Side-chain preferences of a minibinder against a CoA-binding protein

The starting design is a helical minibinder of 80 residues that lays its second helix against a CoA-binding protein from Pseudomonadota. All structures are models, and each swap's effect on binding is computed rather than measured.

Target: MPSNQPDQMRAILESVRTIALVGASEKTHRPSHEVMEFMQGHGYRVIPVNPRLAGQKVLGETVYADITSLPEPVDMVELFLAPERTDAVIDQAIELKVPVIWMQIGVINEVGAARAEAAGLTVVMDKCPKQEIPRQGIPAIGSDL

Starting design: SDDDEWERDFGDLDEVIWFFYYQYEELRPEGRAGRFDREFRYLDRRVNLYRAGRLSERERRRLRRQAALVGKRMRELRRQ

Predicted starting complex, target first:
Amino acid sequence: MPSNQPDQMRAILESVRTIALVGASEKTHRPSHEVMEFMQGHGYRVIPVNPRLAGQKVLGETVYADITSLPEPVDMVELFLAPERTDAVIDQAIELKVPVIWMQIGVINEVGAARAEAAGLTVVMDKCPKQEIPRQGIPAIGSDL
Amino acid sequence: SDDDEWERDFGDLDEVIWFFYYQYEELRPEGRAGRFDREFRYLDRRVNLYRAGRLSERERRRLRRQAALVGKRMRELRRQ
């Protein structure tokens, strides 16, 4: 069962630091671009993933083709994908032992989420960190310094 | 109208659907979503049909336009 309770989402967002955002876009009006920019403004390292943009820069970060080619381990994989495209990335996250999968608003894959949970991953589904952070008053990474 | 712009800017029905749900959820904590509840229930029903593969191409285009329009109206209310 996805970790969709407010306190569960807060614990995740307070603990993760580096996020792979799958479905990233260079276009400033796209939802994934807005969310990436917001999360960067809150102190998270966000690595954009999009095979069509691999090698380009988005919001100052190099875009990677897939999560298997990232330059470092990530704490969370965030999915901005049509639901039917999520299974391959979920299976990659399981193989890489990424601690958290976060499926965005409208990204619903109950079978894939159950598979990830059975493999020991934490799953959030059909939620947005850009909404949860201000709603719950989650402080920016490093703000307690 | 902005129909062609919405289709190009988001390019994908799923992204327009994201925008629609995002705007509705932004209004809920302030108690301001209620004036859109009828439109939300209608469009949410059609999103479920889309997810079940039950919308024609024409119906998907209409859903895209309606979700974008209602989403824009909710965003404008938030700015007031």
């Amino acid at each position: 069962m996805p970790s969709n309770q407010p306190d569960q989402m807060r614990a995740i967002l307070e603990s993760v630091r580096t996020i792979a955002l799958v479905g990233a876009s260079e276009k400033t009006h796209r939802p994934s671009h807005e969310v990436m920019e917001f999360m960067q403004g809150h102190g998270y390292r966000v690595i954009p993933v999009n095979p069509r943009l691999a090698g380009q820069k988005v919001l100052g970060e190099t875009v990677y083709a897939d999560i298997t080619s990232l330059p470092e381990p990530v704490d969370m994989v965030e999915l901005f994908l049509a639901p039917e495209r999520t299974d391959a990335v979920i299976d990659q996250a399981i193989e890489l032992k990424v601690p958290v999968i976060w499926m965005q608003i409208g990204v619903i894959n109950e079978v894939g989420a159950a598979r990830a949970e059975a493999a020991g991953l934490t799953v959030v589904m059909d939620k947005c960190p850009k909404q949860e952070i201000p709603r719950q008053g989650i402080p920016a990474i490093g703000s307690d310094l | 109208s902005d129909d062609d712009e919405w289709e190009r800017d988001f390019g994908d029905l799923d992204e327009v659907i994201w925008f629609f749900y995002y705007q509705y959820e932004e209004l809920r904590p302030e108690g301001r979503a209620g004036r859109f509840d009828r439109e939300f229930r209608y469009l949410d029903r059609r999103v479920n049909l889309y997810r079940a593969g039950r919308l024609s191409e024409r119906e998907r285009r209409r859903l895209r336009r309606q979700a974008a329009l209602v989403g824009k109206r909710m965003r404008e209310l938030r700015r007031q």

At the center, binder W18 rests against target P31, V35, F80, Q104 and I105, while binder Y21 and Y22 also lean on I105. To one side, binder E15 forms a salt bridge with target R30. To the other, binder E25 and E26 reach target R135 and Q131, respectively. This design is the current lead until a variant outscores it.

The first step swaps E to D at position 15 and E to Q at position 26, where the glutamates touch target R30 and P31, and Q131, respectively. The variant scores below the start and is set aside. It has no reliable pose, so contacts cannot explain the loss.

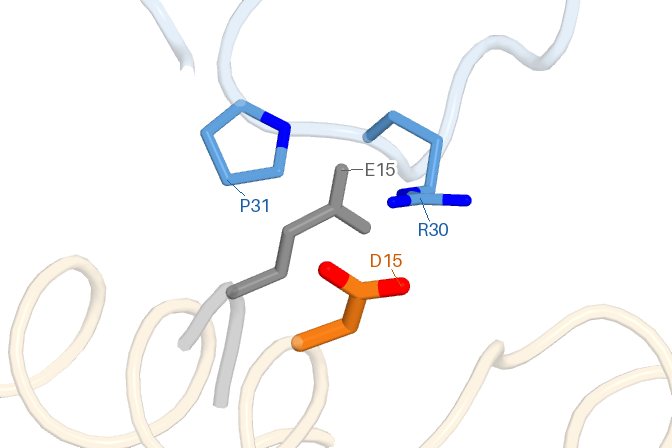
E to D at position 15, with the old side chain gray, the new one orange, and target R30 and P31 blue. Only one of the repeated predictions is pictured each time, with dashes for its possible hydrogen bonds; the text goes by what most predictions agree on, which may be fewer bonds.

The next step pairs G to D at position 11, a loop site without steady contacts, with W to L at position 18, replacing the central ring and its hydrogen bond to target Q104. The result is a far better predicted binder and becomes the current lead. D11 forms a salt bridge with target R52, and L18 settles against target F80, L81 and G106. The pose shifts, moving binder Y21 and Y22 off target I105. Both the new charge pair and the smaller hydrophobic group may help, but their shares cannot be separated.

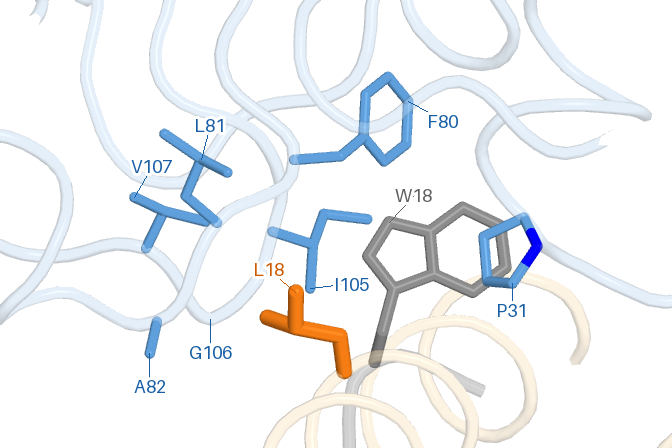
W to L at position 18, among target P31, F80, L81, I105 and G106.

D to V at position 11 then comes with Y to A at position 22. D11 pairs with target R52, while Y22 now lies against target P31, E34 and V35 and hydrogen bonds to E34 and K130. The combination is computed to be strongly unfavorable. No dependable pose emerges, plausibly because a charge pair and a broad ring disappear together.

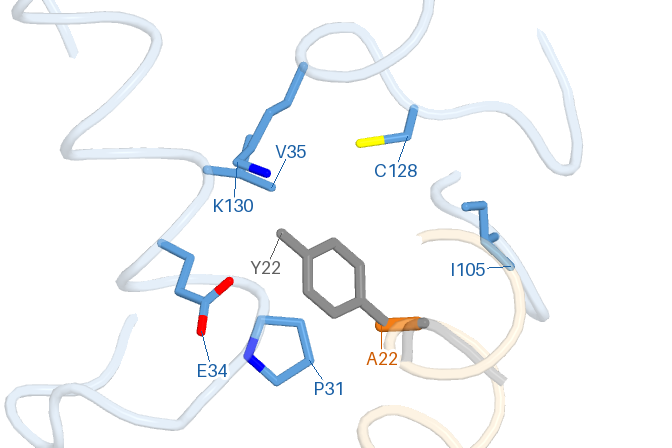
Y to A at position 22, overlaid on the earlier pose beside target P31, E34, V35 and K130.

In the fourth helix, R to N at position 75 replaces an arginine that touches target H29 and pairs with E34. The swap is predicted to impair binding. The short, neutral asparagine only grazes E34, and a new salt bridge to it from binder R79 apparently fails to compensate.

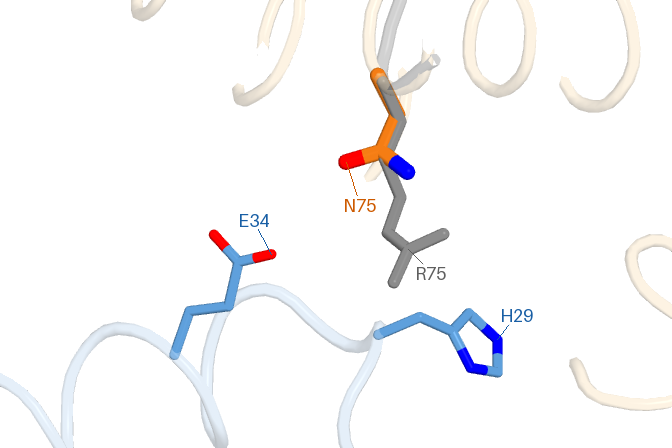
R to N at position 75, near target H29 and E34.

At the center, L to F at position 18 alters the side chain lodged against target F80, L81 and G106. This variant scores far below the current lead. Phenylalanine keeps only F80, and binder R51 loses target P83 and E84, suggesting that the rigid ring changes how the binder seats.

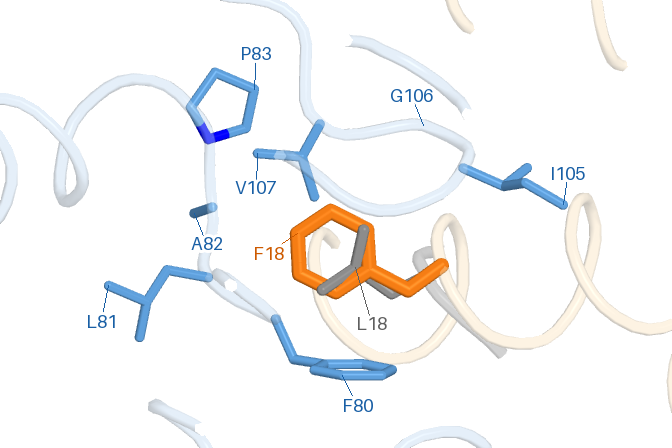
L to F at position 18, with target F80, L81, P83 and G106.

D to L at position 12 changes a loop residue that forms a salt bridge with target R85. It gives a poorer predicted binder. Leucine merely brushes R85, and the missing charge attraction is the likely cost.

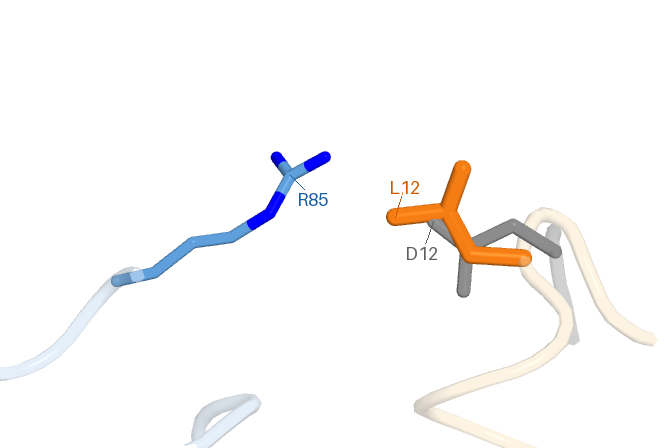
D to L at position 12, beside target R85.

E to D at position 15 is next tried alone, shortening a side chain that both lies along target R30 and pairs with its charge. The swap is computed to be unfavorable. Aspartate retains the salt bridge but not the packing, and binder D9 loses its own bridge to R30. Reach therefore seems to matter alongside charge.

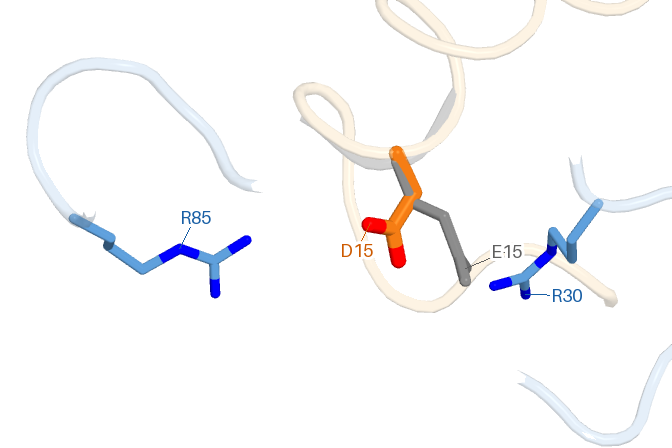
E to D at position 15, with target R30 and R85.

Another step combines E to R at position 15, the partner of target R30, with L to M at position 18, beside target F80, L81 and G106. Together they are predicted to impair binding severely, and the binder cannot be placed with confidence. Repulsion between the arginines is plausible, but methionine's own effect remains unknown.

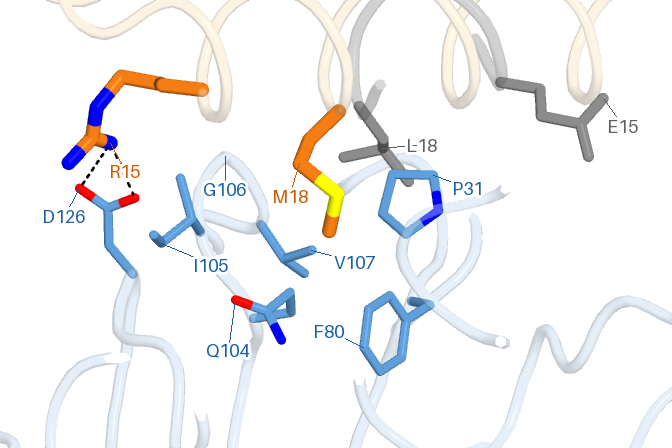
L to M at position 18 and E to R at position 15, with target P31, F80 and I105.

E to I at position 15 and R to Q at position 51 alter the glutamate at target R30 and a third-helix arginine that touches target P83 and pairs with E84. The variant is a much poorer predicted binder. Its pose is uncertain, perhaps because both swaps remove complementary charges.

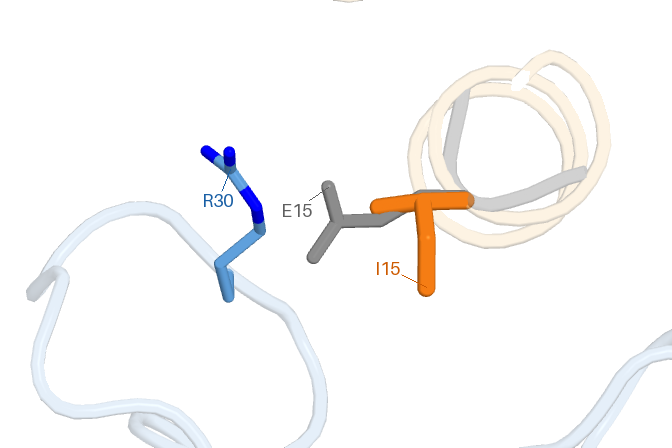
E to I at position 15, overlaid on the earlier pose beside target R30.

D to Y at position 12 is then joined by D to Y at position 14. Both aspartates pair with target R85, and D14 also touches target A82, close to the like-charged E84. The design scores far below the current lead and finds no convincing pose. Losing the acids around R85 and adding bulk could each contribute.

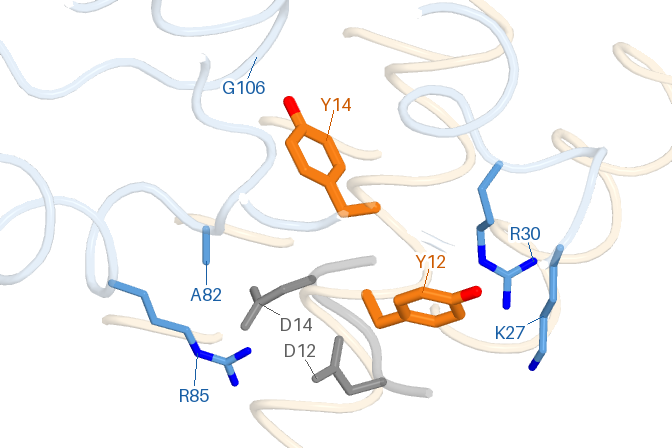
D to Y at positions 12 and 14, overlaid on the earlier pose near target R30, A82 and R85.

Farther along the second helix, P to F at position 29 replaces a proline that makes no lasting contact with the target. The swap is computed to be favorable and is carried forward. The ring lies against target Q131, P134 and R135, probably burying surface that proline left uncovered.

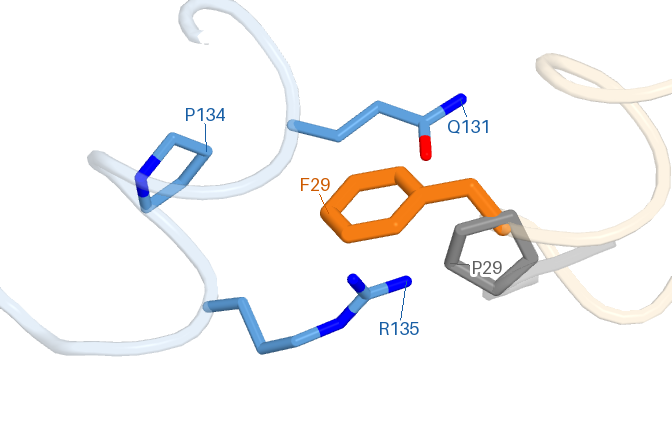
P to F at position 29, with target Q131, P134 and R135.

On this background, L to Y at position 18 revisits the contact with target F80, L81 and G106. It is predicted to impair binding greatly. Tyrosine touches target P31 and F80 but gives up L81 and G106. As with phenylalanine, an aromatic ring appears to fit less well than branched leucine.

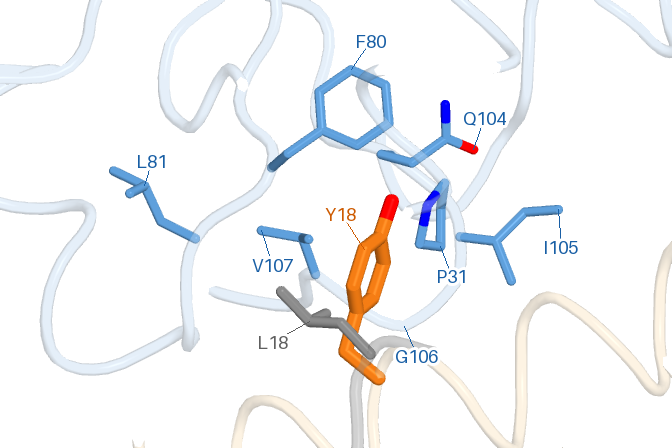
L to Y at position 18, among target P31, F80, L81 and G106.

E to W at position 15 and R to H at position 78 replace salt-bridge partners of target R30 and E34, respectively. The pair is computed to be highly unfavorable. Tryptophan spreads over target H29, R30 and P31, but histidine makes no steady contact, and binder D9 loses its backbone hydrogen bonds to target K27 and R30. The added packing seems a poor exchange for these polar links.

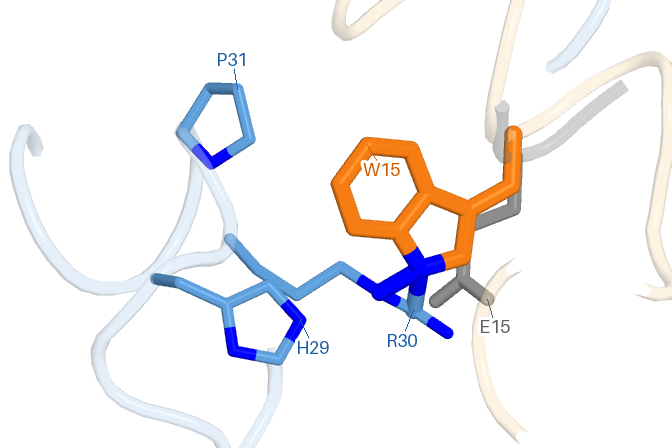
E to W at position 15, beside target H29, R30 and P31.

In the first helix, W to F at position 6 shrinks a ring resting on target H29. Predicted binding is essentially unchanged, and the current lead keeps W6. Phenylalanine reaches the same histidine, so either ring appears sufficient.

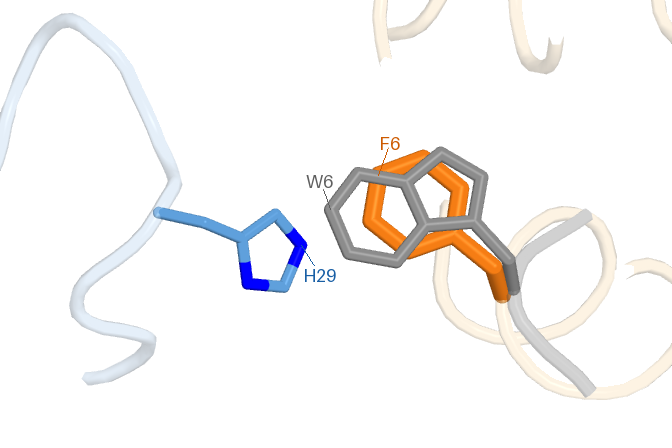
W to F at position 6, next to target H29.

E to S at position 25 changes a residue that touches target I105 and makes a backbone hydrogen bond to Q131. The variant scores above the current lead and replaces it. Serine preserves both contacts and adds another hydrogen bond to Q131, while binder Y21 gains contact with target G106. A small polar group may let the helix sit more snugly.

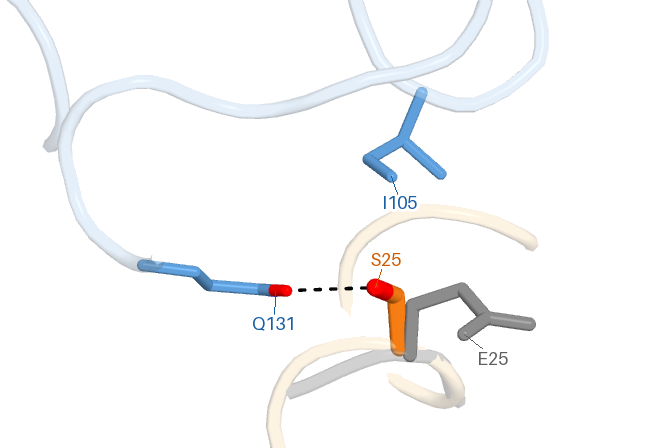
E to S at position 25, with target I105 and Q131.

D to Y at position 9 is tested with D to L at position 14. D9 holds target K27, H29 and R30 through hydrogen bonds and salt bridges, while D14 sits on target A82 near E84. The result is a poorer predicted binder. L14 contacts target A82, E84 and R85, but Y9 retains only H29. Loss of the polar network may outweigh any relief of repulsion, although neither swap is isolated.

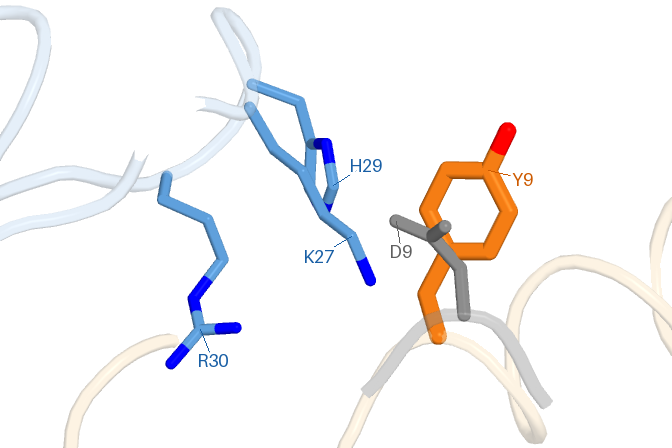
D to Y at position 9, with target K27, H29 and R30.

R to Y at position 8, which has no steady partner, accompanies F to Y at position 29, which covers target Q131, P134 and R135. The design scores below the current lead. Y8 stays unengaged, Y29 loses P134, and binder S25 loses its backbone hydrogen bond to Q131. The hydroxyl may displace the ring at 29, though an effect from position 8 cannot be excluded.

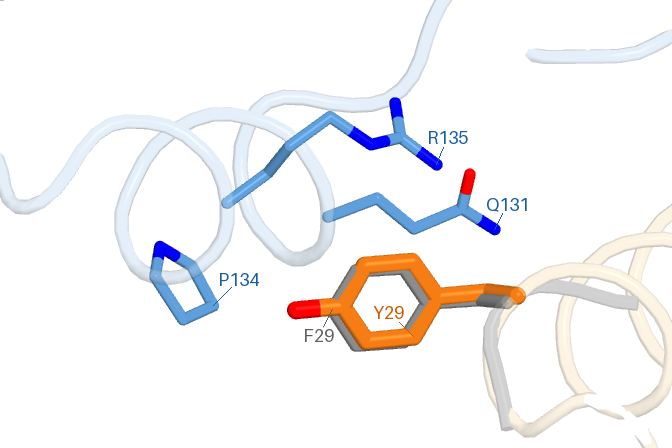
F to Y at position 29, beside target Q131, P134 and R135.

L to F at position 18 and Y to T at position 22 alter the leucine on target F80 and L81 and the tyrosine on target P31, E34 and V35. The combination is predicted to impair binding sharply. F18 touches target F80, L81, A82 and V107, whereas T22 keeps only P31 and lacks the hydrogen bond to E34. Phenylalanine was already costly alone in an earlier lead, so threonine's share is unclear.

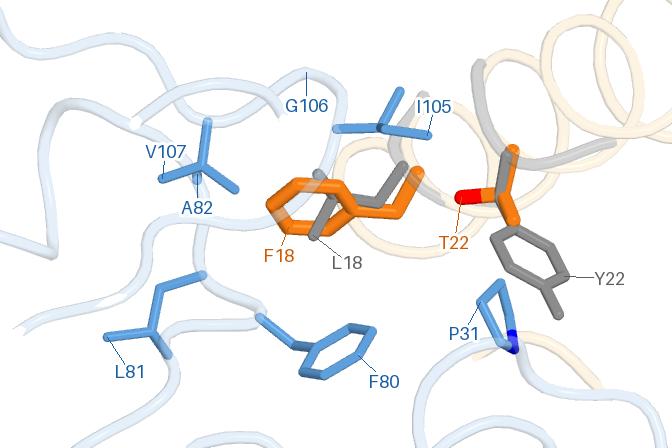
L to F at position 18 and Y to T at position 22, with target P31, F80, L81, A82 and V107.

The highest-ranked design carries G to D at position 11, W to L at position 18, E to S at position 25 and P to F at position 29. It is a far better predicted binder than the start, with a confidently modelled interface.

Final design: SDDDEWERDFDDLDEVILFFYYQYSELRFEGRAGRFDREFRYLDRRVNLYRAGRLSERERRRLRRQAALVGKRMRELRRQ

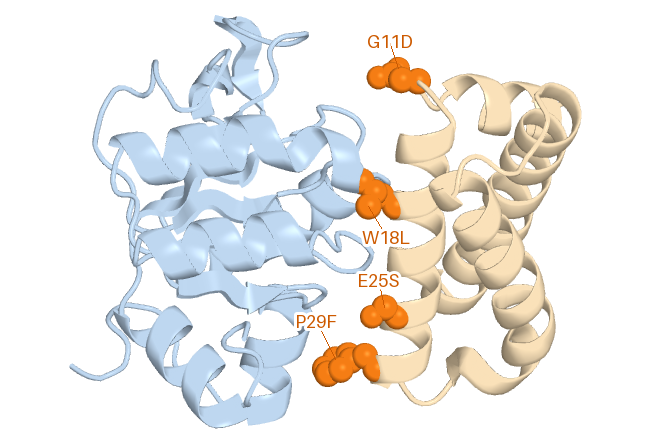
The final complex, with the target pale blue, the binder pale orange, and side chains that differ from the start as orange spheres.

Against this target, the predictions favor a helix with a hydrophobic center and complementary charges around it. At the center, they favor leucine at position 18 against target F80 and L81, beside a tyrosine at 22 that spans target P31, E34 and V35. Farther along, a small hydrogen-bonding serine at 25 suits target Q131, and phenylalanine at 29 covers target P134 and its neighbors. Position 6 accepts either tryptophan or phenylalanine against target H29.

Around this core, the models favor acids at binder positions 9, 11, 12 and 15 for the target's basic K27, R30, R52 and R85, with the longer glutamate at 15. Arginines at 51, 75 and 78 complement target E84, H29 and E34, respectively. Single swaps support the choices at 12, 15, 18, 25, 29 and 75, whereas those at 9, 11, 22, 51 and 78 rest on paired swaps and modelled contacts. The predictions argue against aromatic rings at 18, against shortening the glutamate at 15, and against trading salt bridges for hydrophobic bulk, even when the larger side chain touches more of the target.